The starting design was a nanobody (VHH) set against a helix-turn-helix domain protein from Nostocales. Every structure and binding outcome below came from computer prediction, and none was measured.

Target: MLKRPLVVKQPEIGGLIREFCLLTGLTQEQFGAYLGVTYGTINRWENGRSKSSPMAMDKIEQKLGEWGEQGKILLRKYLVK

Starting nanobody: QVQLQESGGGLVQAGGSLRLSCAASGRTSSIHSMGWFRQAPGKEREFVAAINWSDGTANYADSVKGRFTISRDNAKNTVYLQMNSLKPEDTAVYYCAAIELISPTSLKPYWGQGTQVTVSS

The two are predicted to dock like this:
Amino acid sequence: MLKRPLVVKQPEIGGLIREFCLLTGLTQEQFGAYLGVTYGTINRWENGRSKSSPMAMDKIEQKLGEWGEQGKILLRKYLVK
Amino acid sequence: QVQLQESGGGLVQAGGSLRLSCAASGRTSSIHSMGWFRQAPGKEREFVAAINWSDGTANYADSVKGRFTISRDNAKNTVYLQMNSLKPEDTAVYYCAAIELISPTSLKPYWGQGTQVTVSS
Repeated sequence: MLKRPLVVKQPEIGGLIREFCLLTGLTQEQFGAYLGVTYGTINRWENGRSKSSPMAMDKIEQKLGEWGEQGKILLRKYLVK
Repeated sequence: QVQLQESGGGLVQAGGSLRLSCAASGRTSSIHSMGWFRQAPGKEREFVAAINWSDGTANYADSVKGRFTISRDNAKNTVYLQMNSLKPEDTAVYYCAAIELISPTSLKPYWGQGTQVTVSS
């Protein structure tokens, strides 16, 4: 299966994070724990106030992979073509 | 384990209202949130609204905010979507979703079969 590199631009990480959080139904604090980051990091990502690292994006992709087609939909929406 | 049954879909004229219901049965004690997604013909399934089961906090997609209201009845394990001021672009199959919290880092989604909502001009 062909893999695409995941490249997400600011502010598009904020949209991805917001929609992923909505998909899970978690609070922002719970979502931080879910991703292994702080609440403050989630908030800064959602508001476009910091950029994600490649390692953070790998973790996000990993977790989205657990959501089947819904996770794939979000990845497709935010991938750079 | 968890079964979801949607109801309340149908045909309605633009500007009208519908109320969707989704009842959860089976092993429901670990459900953390319930909500609604929709899929219009030729489009990807999209988030509509969800309610957190522990604190009752509701979240909405921007496209429905102010027109749709999600609510819950904990005694019946049922979530409702009140859809007002309906537009033709709201036409879609509406899917109920429930999210089971297995651990802080492990969630399991459940999906209903979907109910058709058609908004005519």

Residues are numbered sequentially along each chain, with no antibody numbering scheme.

CDR1 and CDR2 sat at a short target loop: binder H32 lay against target L26, S33 against G25, and N52 hydrogen-bonded to the G25 backbone. In CDR3, I99 and P109 contacted target W67, L107 lay among T24, L26, Y34 and W67, and the T105 backbone hydrogen-bonded to K63.

The framework also took part. Binder F37 met target L23, F47 and N59 met L22, and R45 and W111 met Q70. Binder D62 formed a salt bridge with R18, and E44 formed one with R76 while lying against I73 and near the like-charged E69. Each variant was compared with the baseline, the best design up to that point.

## Variant 1: P104D

Binder P104, in CDR3, only grazed target Y34. With aspartate there, computed binding went down. D104 brushed A33 and Y34, and the binder's R45 lost its contact with Q70. Proline restricts the backbone, so removing it may have loosened the loop.

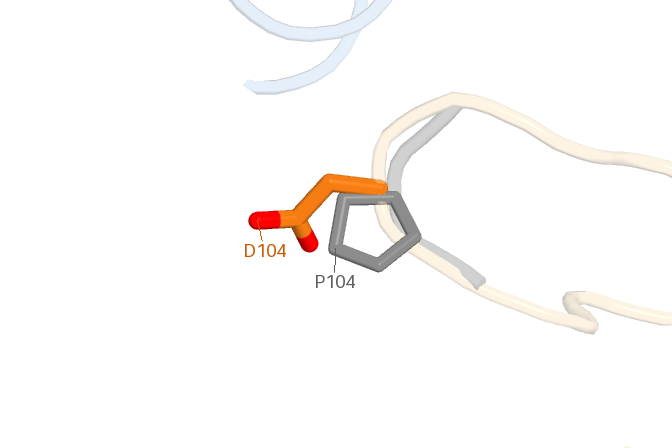
P104D, with the old side chain in gray and the new one in orange; target residues, blue in these close-ups, are too distant to appear here. The close-ups each come from a single predicted structure, whose polar contacts are dashed; the text counts only contacts that most of the models share.

## Variant 2: I99H

I99, also in CDR3, rested against target W67. The predicted effect of histidine was strongly negative. The variant could not be placed reliably on the target, so its contacts are unknown. A polar ring was probably a poor substitute for an aliphatic side chain on this hydrophobic surface.

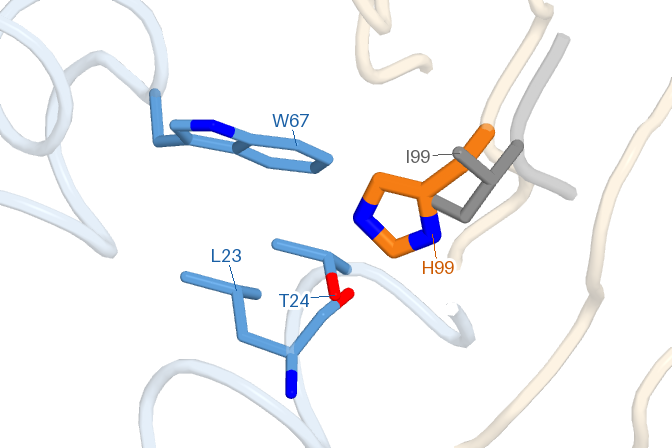
I99H with target L23, T24 and W67.

## Variant 3: D55E

D55 in CDR2 made marginal contact with target T27. Lengthening it to glutamate left computed binding about the same. E55 had no consistent partner, and binder E44 no longer sat close to E69. Position 55 seemed peripheral to the interface.

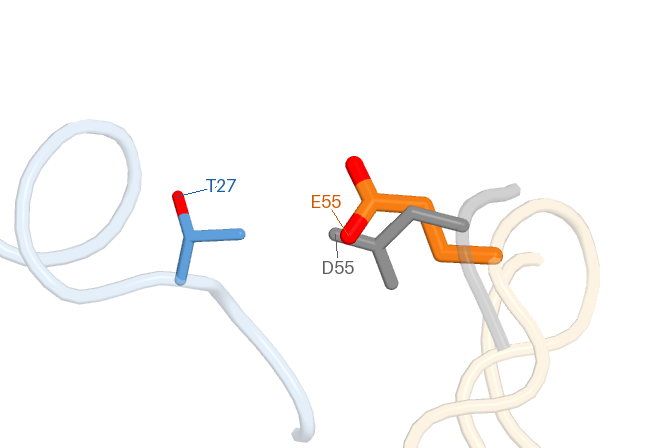
D55E with target T27.

## Variant 4: S33Q

S33 in CDR1 lay against target G25. With glutamine, the modelled interaction was essentially unchanged. Q33 skimmed L22 through G25, while the R45–Q70 and F47–L22 contacts and the N52 hydrogen bond were lost. The longer side chain apparently reached more surface without settling onto it.

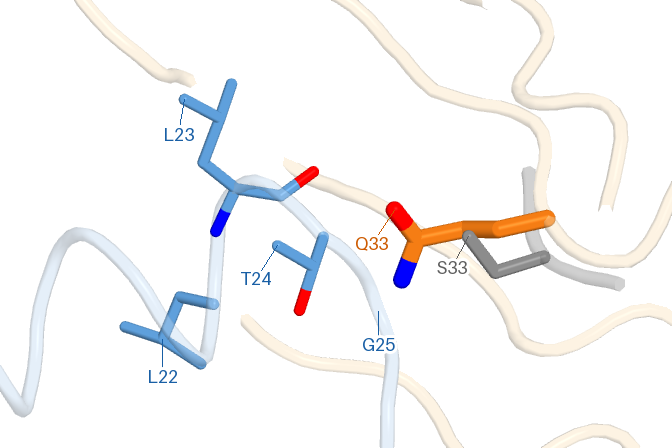
S33Q with target L22, L23, T24 and G25.

## Variant 5: P109I

P109 in CDR3 sat against target W67. Isoleucine made the modelled interaction much weaker, and no dependable binding arrangement emerged. Proline rings often stack well on tryptophan and also fix loop shape, and the mutation may have cost both.

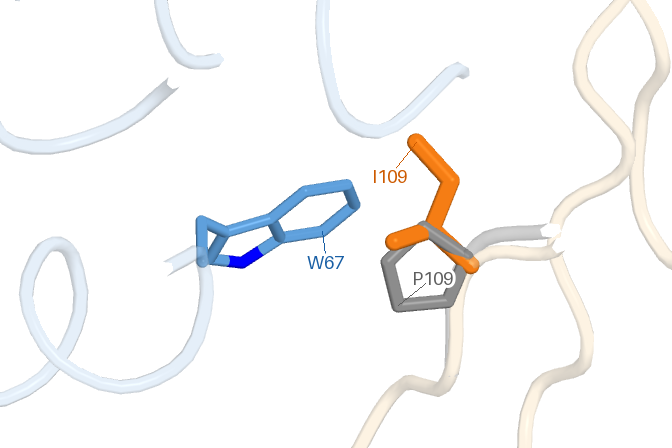
P109I with target W67.

## Variant 6: P104V

This variant put valine in place of the CDR3 proline that grazed target Y34. The predicted effect was negative, even though V104 made a firm contact with A33. With both a charged and a hydrophobic replacement faring worse, proline's backbone constraint looked more important than its contact.

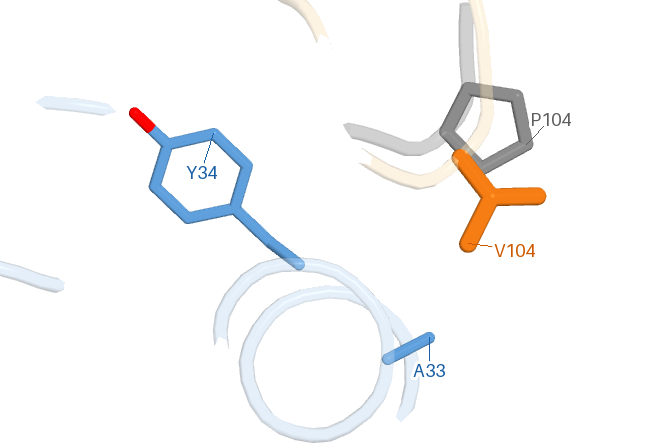
P104V with target A33 and Y34.

## Variant 7: S106I

S106 in CDR3 was in faint contact with target Y34. Computed binding held level with isoleucine. I106 touched Y34 just as lightly, so the added hydrophobic bulk seemed to find nothing to fill.

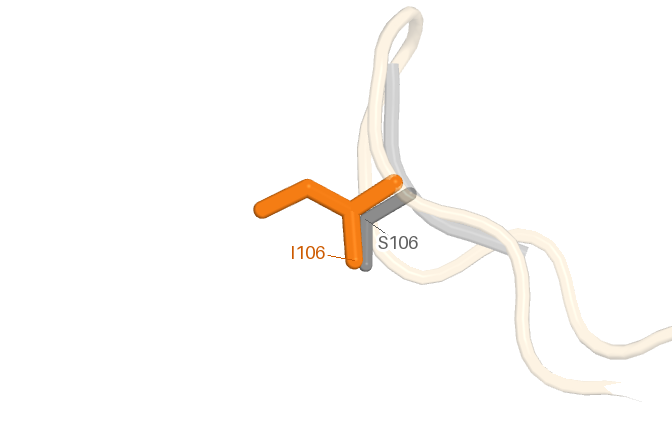
S106I, with no target residue near enough to be drawn.

## Variant 8: N52Q

N52 in CDR2 hydrogen-bonded to the backbone of target G25. With glutamine, computed binding went up, and this variant became the baseline. Q52 made the same hydrogen bond. The extra methylene may have eased its geometry, but the contacts alone did not explain the gain.

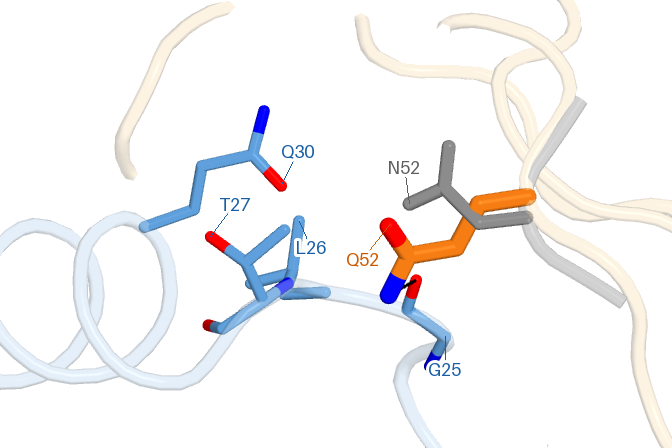
N52Q with target G25, L26, T27 and Q30.

## Variant 9: L101W

L101 in CDR3 just reached target L26. On swapping in tryptophan, computed binding fell sharply. W101 lay against Q30 instead. The double ring may have been too large to fit beside L26, leaving it against a polar neighbor.

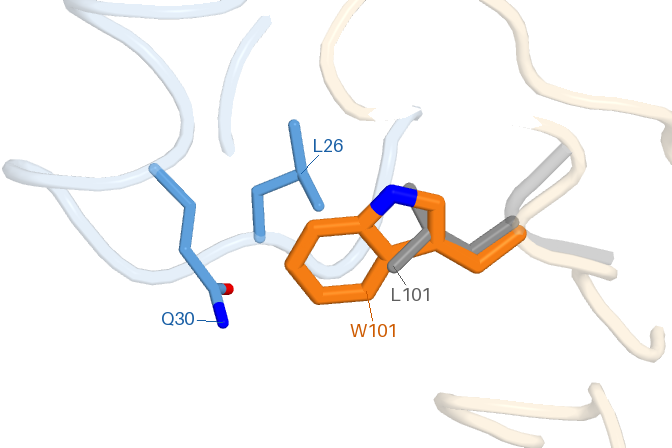
L101W with target L26 and Q30.

## Variant 10: S106E

Here the CDR3 serine that brushed target Y34 became glutamate. The predicted effect was neutral, and E106 kept the same slight contact. Tolerance of both a charge and a hydrophobe suggested a largely exposed position.

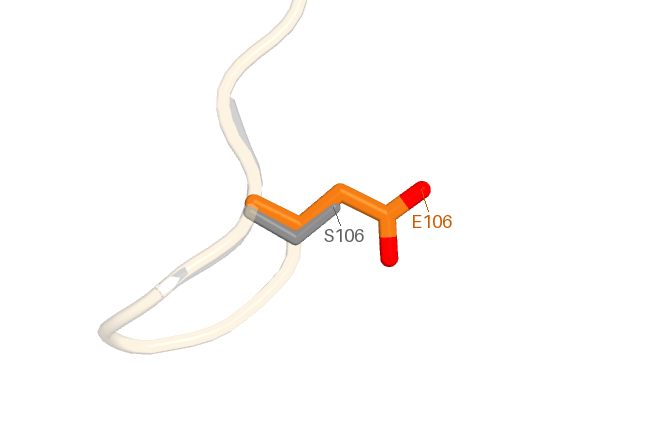
S106E, with no target residue close enough to show.

## Variant 11: H32F

In the baseline, H32 of CDR1 lay against target L26 and hydrogen-bonded to the T24 backbone. The modelled interaction got far weaker with phenylalanine, and the position of the binder became uncertain. Phenylalanine keeps a flat ring but has no side-chain hydrogen-bonding groups, so histidine's polar nitrogens were probably important here.

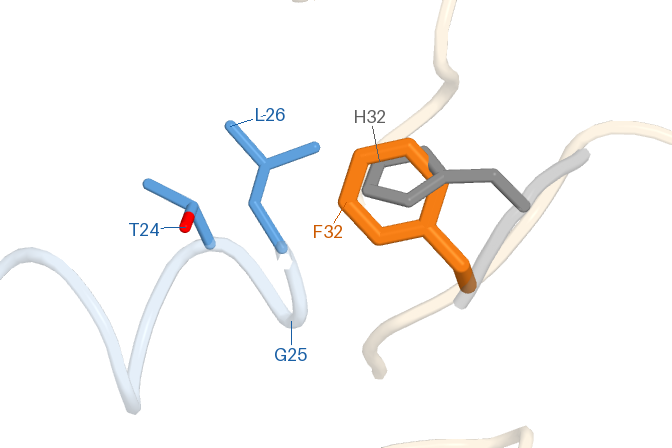
H32F with target T24, G25 and L26.

## Variant 12: S33Y

S33, whose contact was with target G25, was changed to tyrosine. The modelled interaction got stronger, and the baseline now carried N52Q+S33Y. Y33 covered L22, T24 and G25 and hydrogen-bonded to the L22 backbone. Glycine leaves the backbone accessible, which likely suited a flat ring with a polar tip. The gain came despite binder R45 and W111 both losing contact with Q70.

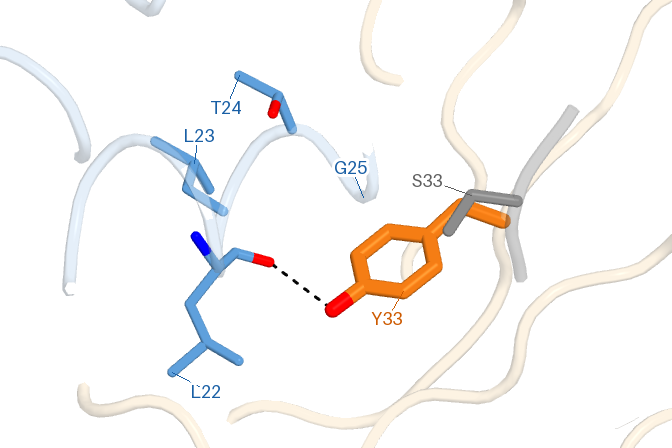
S33Y with target L22, L23, T24 and G25.

## Variant 13: W53L

W53 in CDR2 had no lasting contact with the target. Leucine made no real difference to computed binding. L53 found no partner either, consistent with a side chain outside the interface.

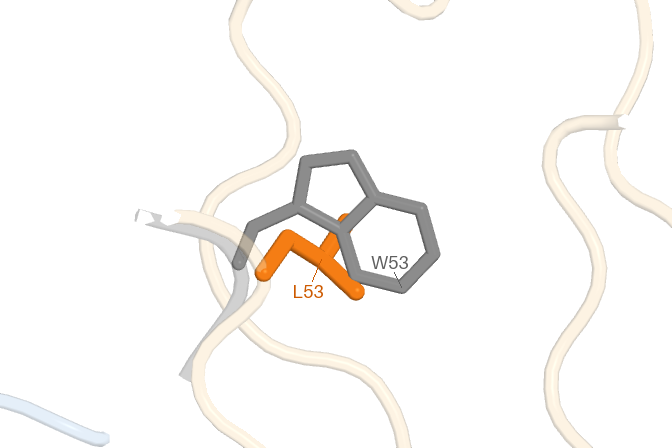
W53L, with no target residue within drawing range.

## Variant 14: Q52N

This mutation returned Q52, hydrogen-bonded to the target G25 backbone, to the original asparagine. The modelled interaction stayed about as strong. N52 kept the bond, and binder W111 regained Q70. Glutamine's earlier advantage was thus not evident with Y33 present, and the baseline retained Q52.

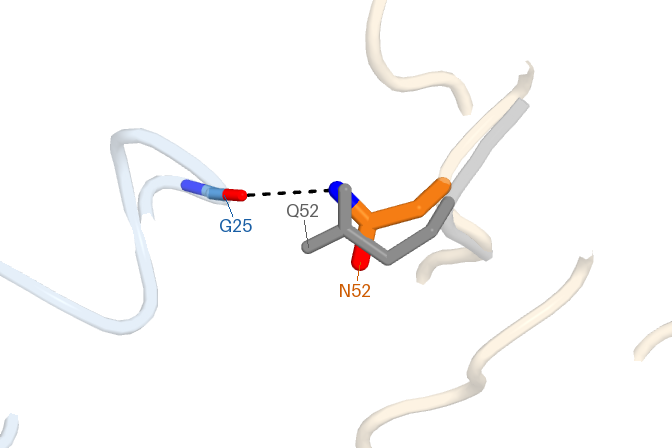
Q52N with target G25.

## Variant 15: Y33V

Y33 spanned target L22, T24 and G25 and bonded to the L22 backbone. Replacing it with valine lowered computed binding. V33 contacted only G25, and binder F47 lost L22, although R45 and W111 recovered Q70. Valine presumably lacked both the reach and the hydroxyl needed.

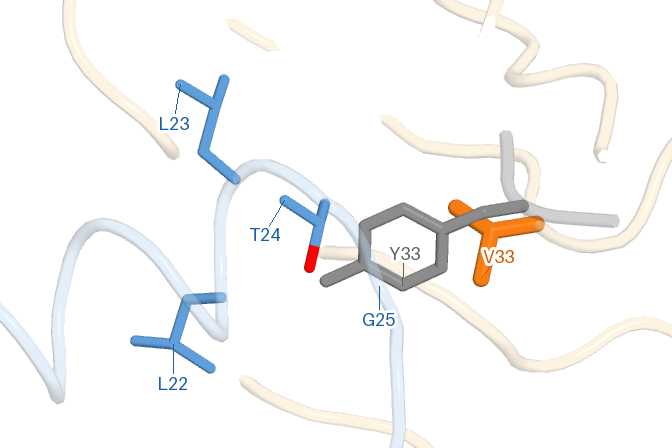
Y33V with target L22, L23, T24 and G25.

## Variant 16: Y33A

The same tyrosine, with its hold on target L22, T24 and G25, was cut back to alanine. The predicted effect was negative. A33 scarcely reached G25, and the return of R45 and W111 to Q70 did not compensate. This supported a direct contribution from tyrosine, though it did not separate the ring's role from the hydroxyl's.

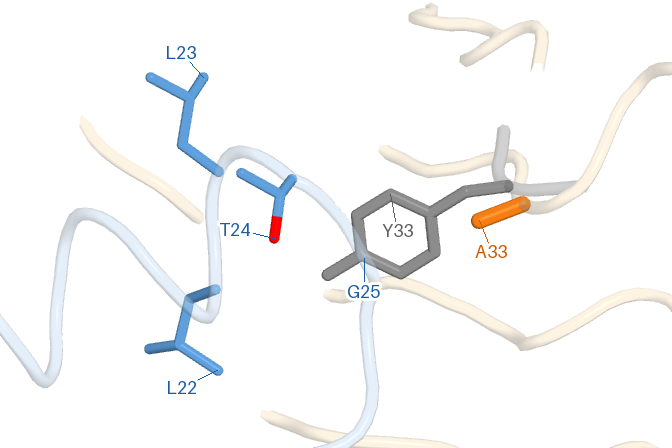
Y33A with target L22, L23, T24 and G25.

## Variant 17: Q52L

Leucine replaced Q52 and its hydrogen-bonding amide at target G25. Computed binding hardly moved. L52 only skimmed G25, but binder H32 picked up a bond to that backbone, and Y33 switched its bond from L22 to L23. Binder F47 and N59 lost L22, while W111 regained Q70. This rearrangement may have covered for the missing amide.

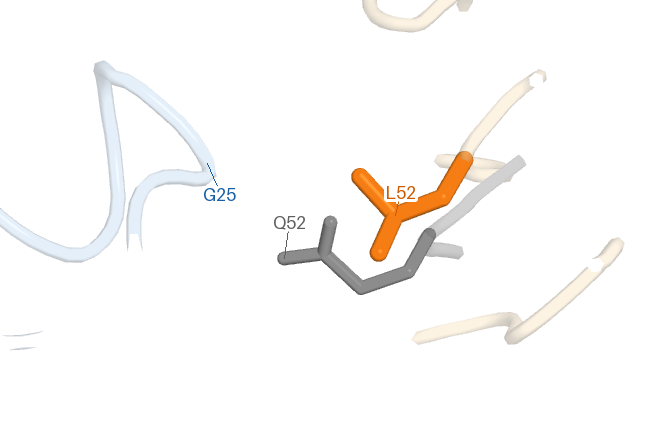
Q52L with target G25.

## Variant 18: P109L

P109, against target W67, was changed to leucine. The modelled interaction weakened. L109 still contacted W67, and binder I99 and W111 gained contacts with T24 and Q70, respectively. Since isoleucine had also fared worse, hydrophobicity alone seemed insufficient, and proline's shape or rigidity was the likelier requirement.

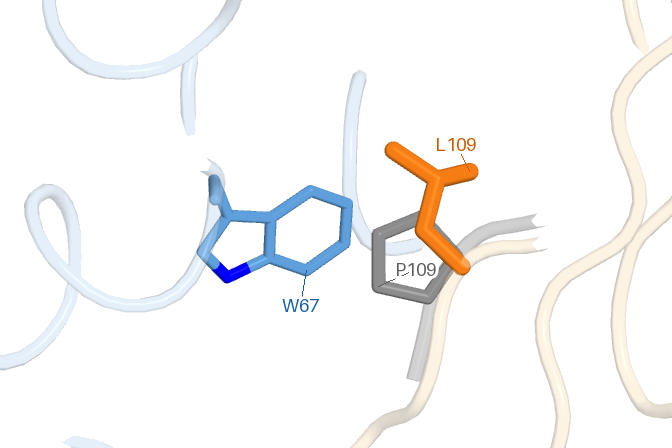
P109L with target W67.

## Variant 19: L101Y

L101, at the edge of target L26, became tyrosine. The predicted effect was positive, and the mutation joined the baseline. Y101 settled against L26, and binder W111 regained Q70. A single ring probably filled the space that leucine underused, whereas tryptophan had ended up against Q30.

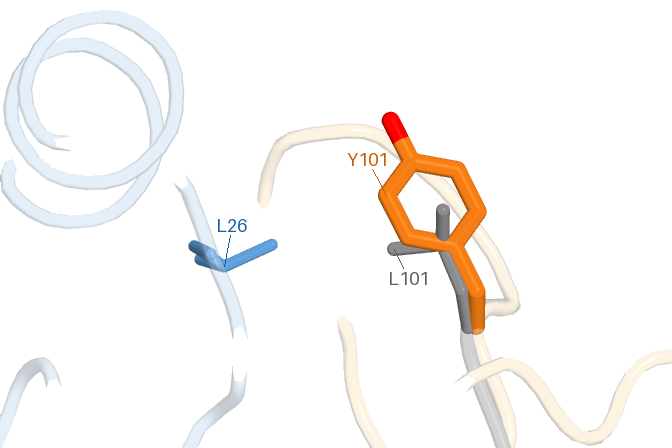
L101Y with target L26.

## The resulting design

The best design overall was S33Y+N52Q+L101Y. Its computed binding was far above that of the start, and its interface was predicted with confidence.

Final nanobody: QVQLQESGGGLVQAGGSLRLSCAASGRTSSIHYMGWFRQAPGKEREFVAAIQWSDGTANYADSVKGRFTISRDNAKNTVYLQMNSLKPEDTAVYYCAAIEYISPTSLKPYWGQGTQVTVSS

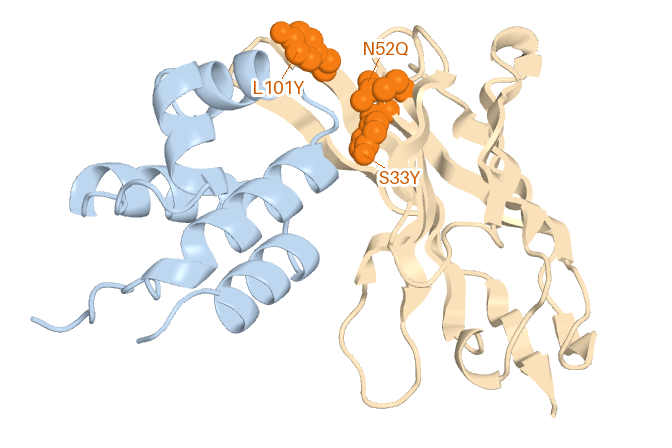
The final complex, with the target in pale blue, the binder in pale orange and the side chains that differ from the start as orange spheres.

## What this target wants from a binder

The predictions favored covering target L22 through L26 with rings while hydrogen-bonding to the exposed backbone. That meant histidine at binder position 32 and tyrosine at 33 and 101. Position 52 supplied another backbone bond, but accepted glutamine, asparagine or leucine once Y33 was present.

Around target W67, the models favored keeping aliphatic I99 and the ring of P109, with P104 probably supporting the loop. Binder L107 bridged the L26 and W67 patches, the T105 backbone bonded to K63, and F37, E44, R45, F47, N59 and W111 completed the interface. None of these eight was mutated, so their side-chain preferences remained untested.

The predictions argued against phenylalanine at 32, valine or alanine at 33, histidine at 99, tryptophan at 101, and replacing either CDR3 proline, even when the replacement made contact. The changes tried at 53, 55 and 106 had little predicted effect.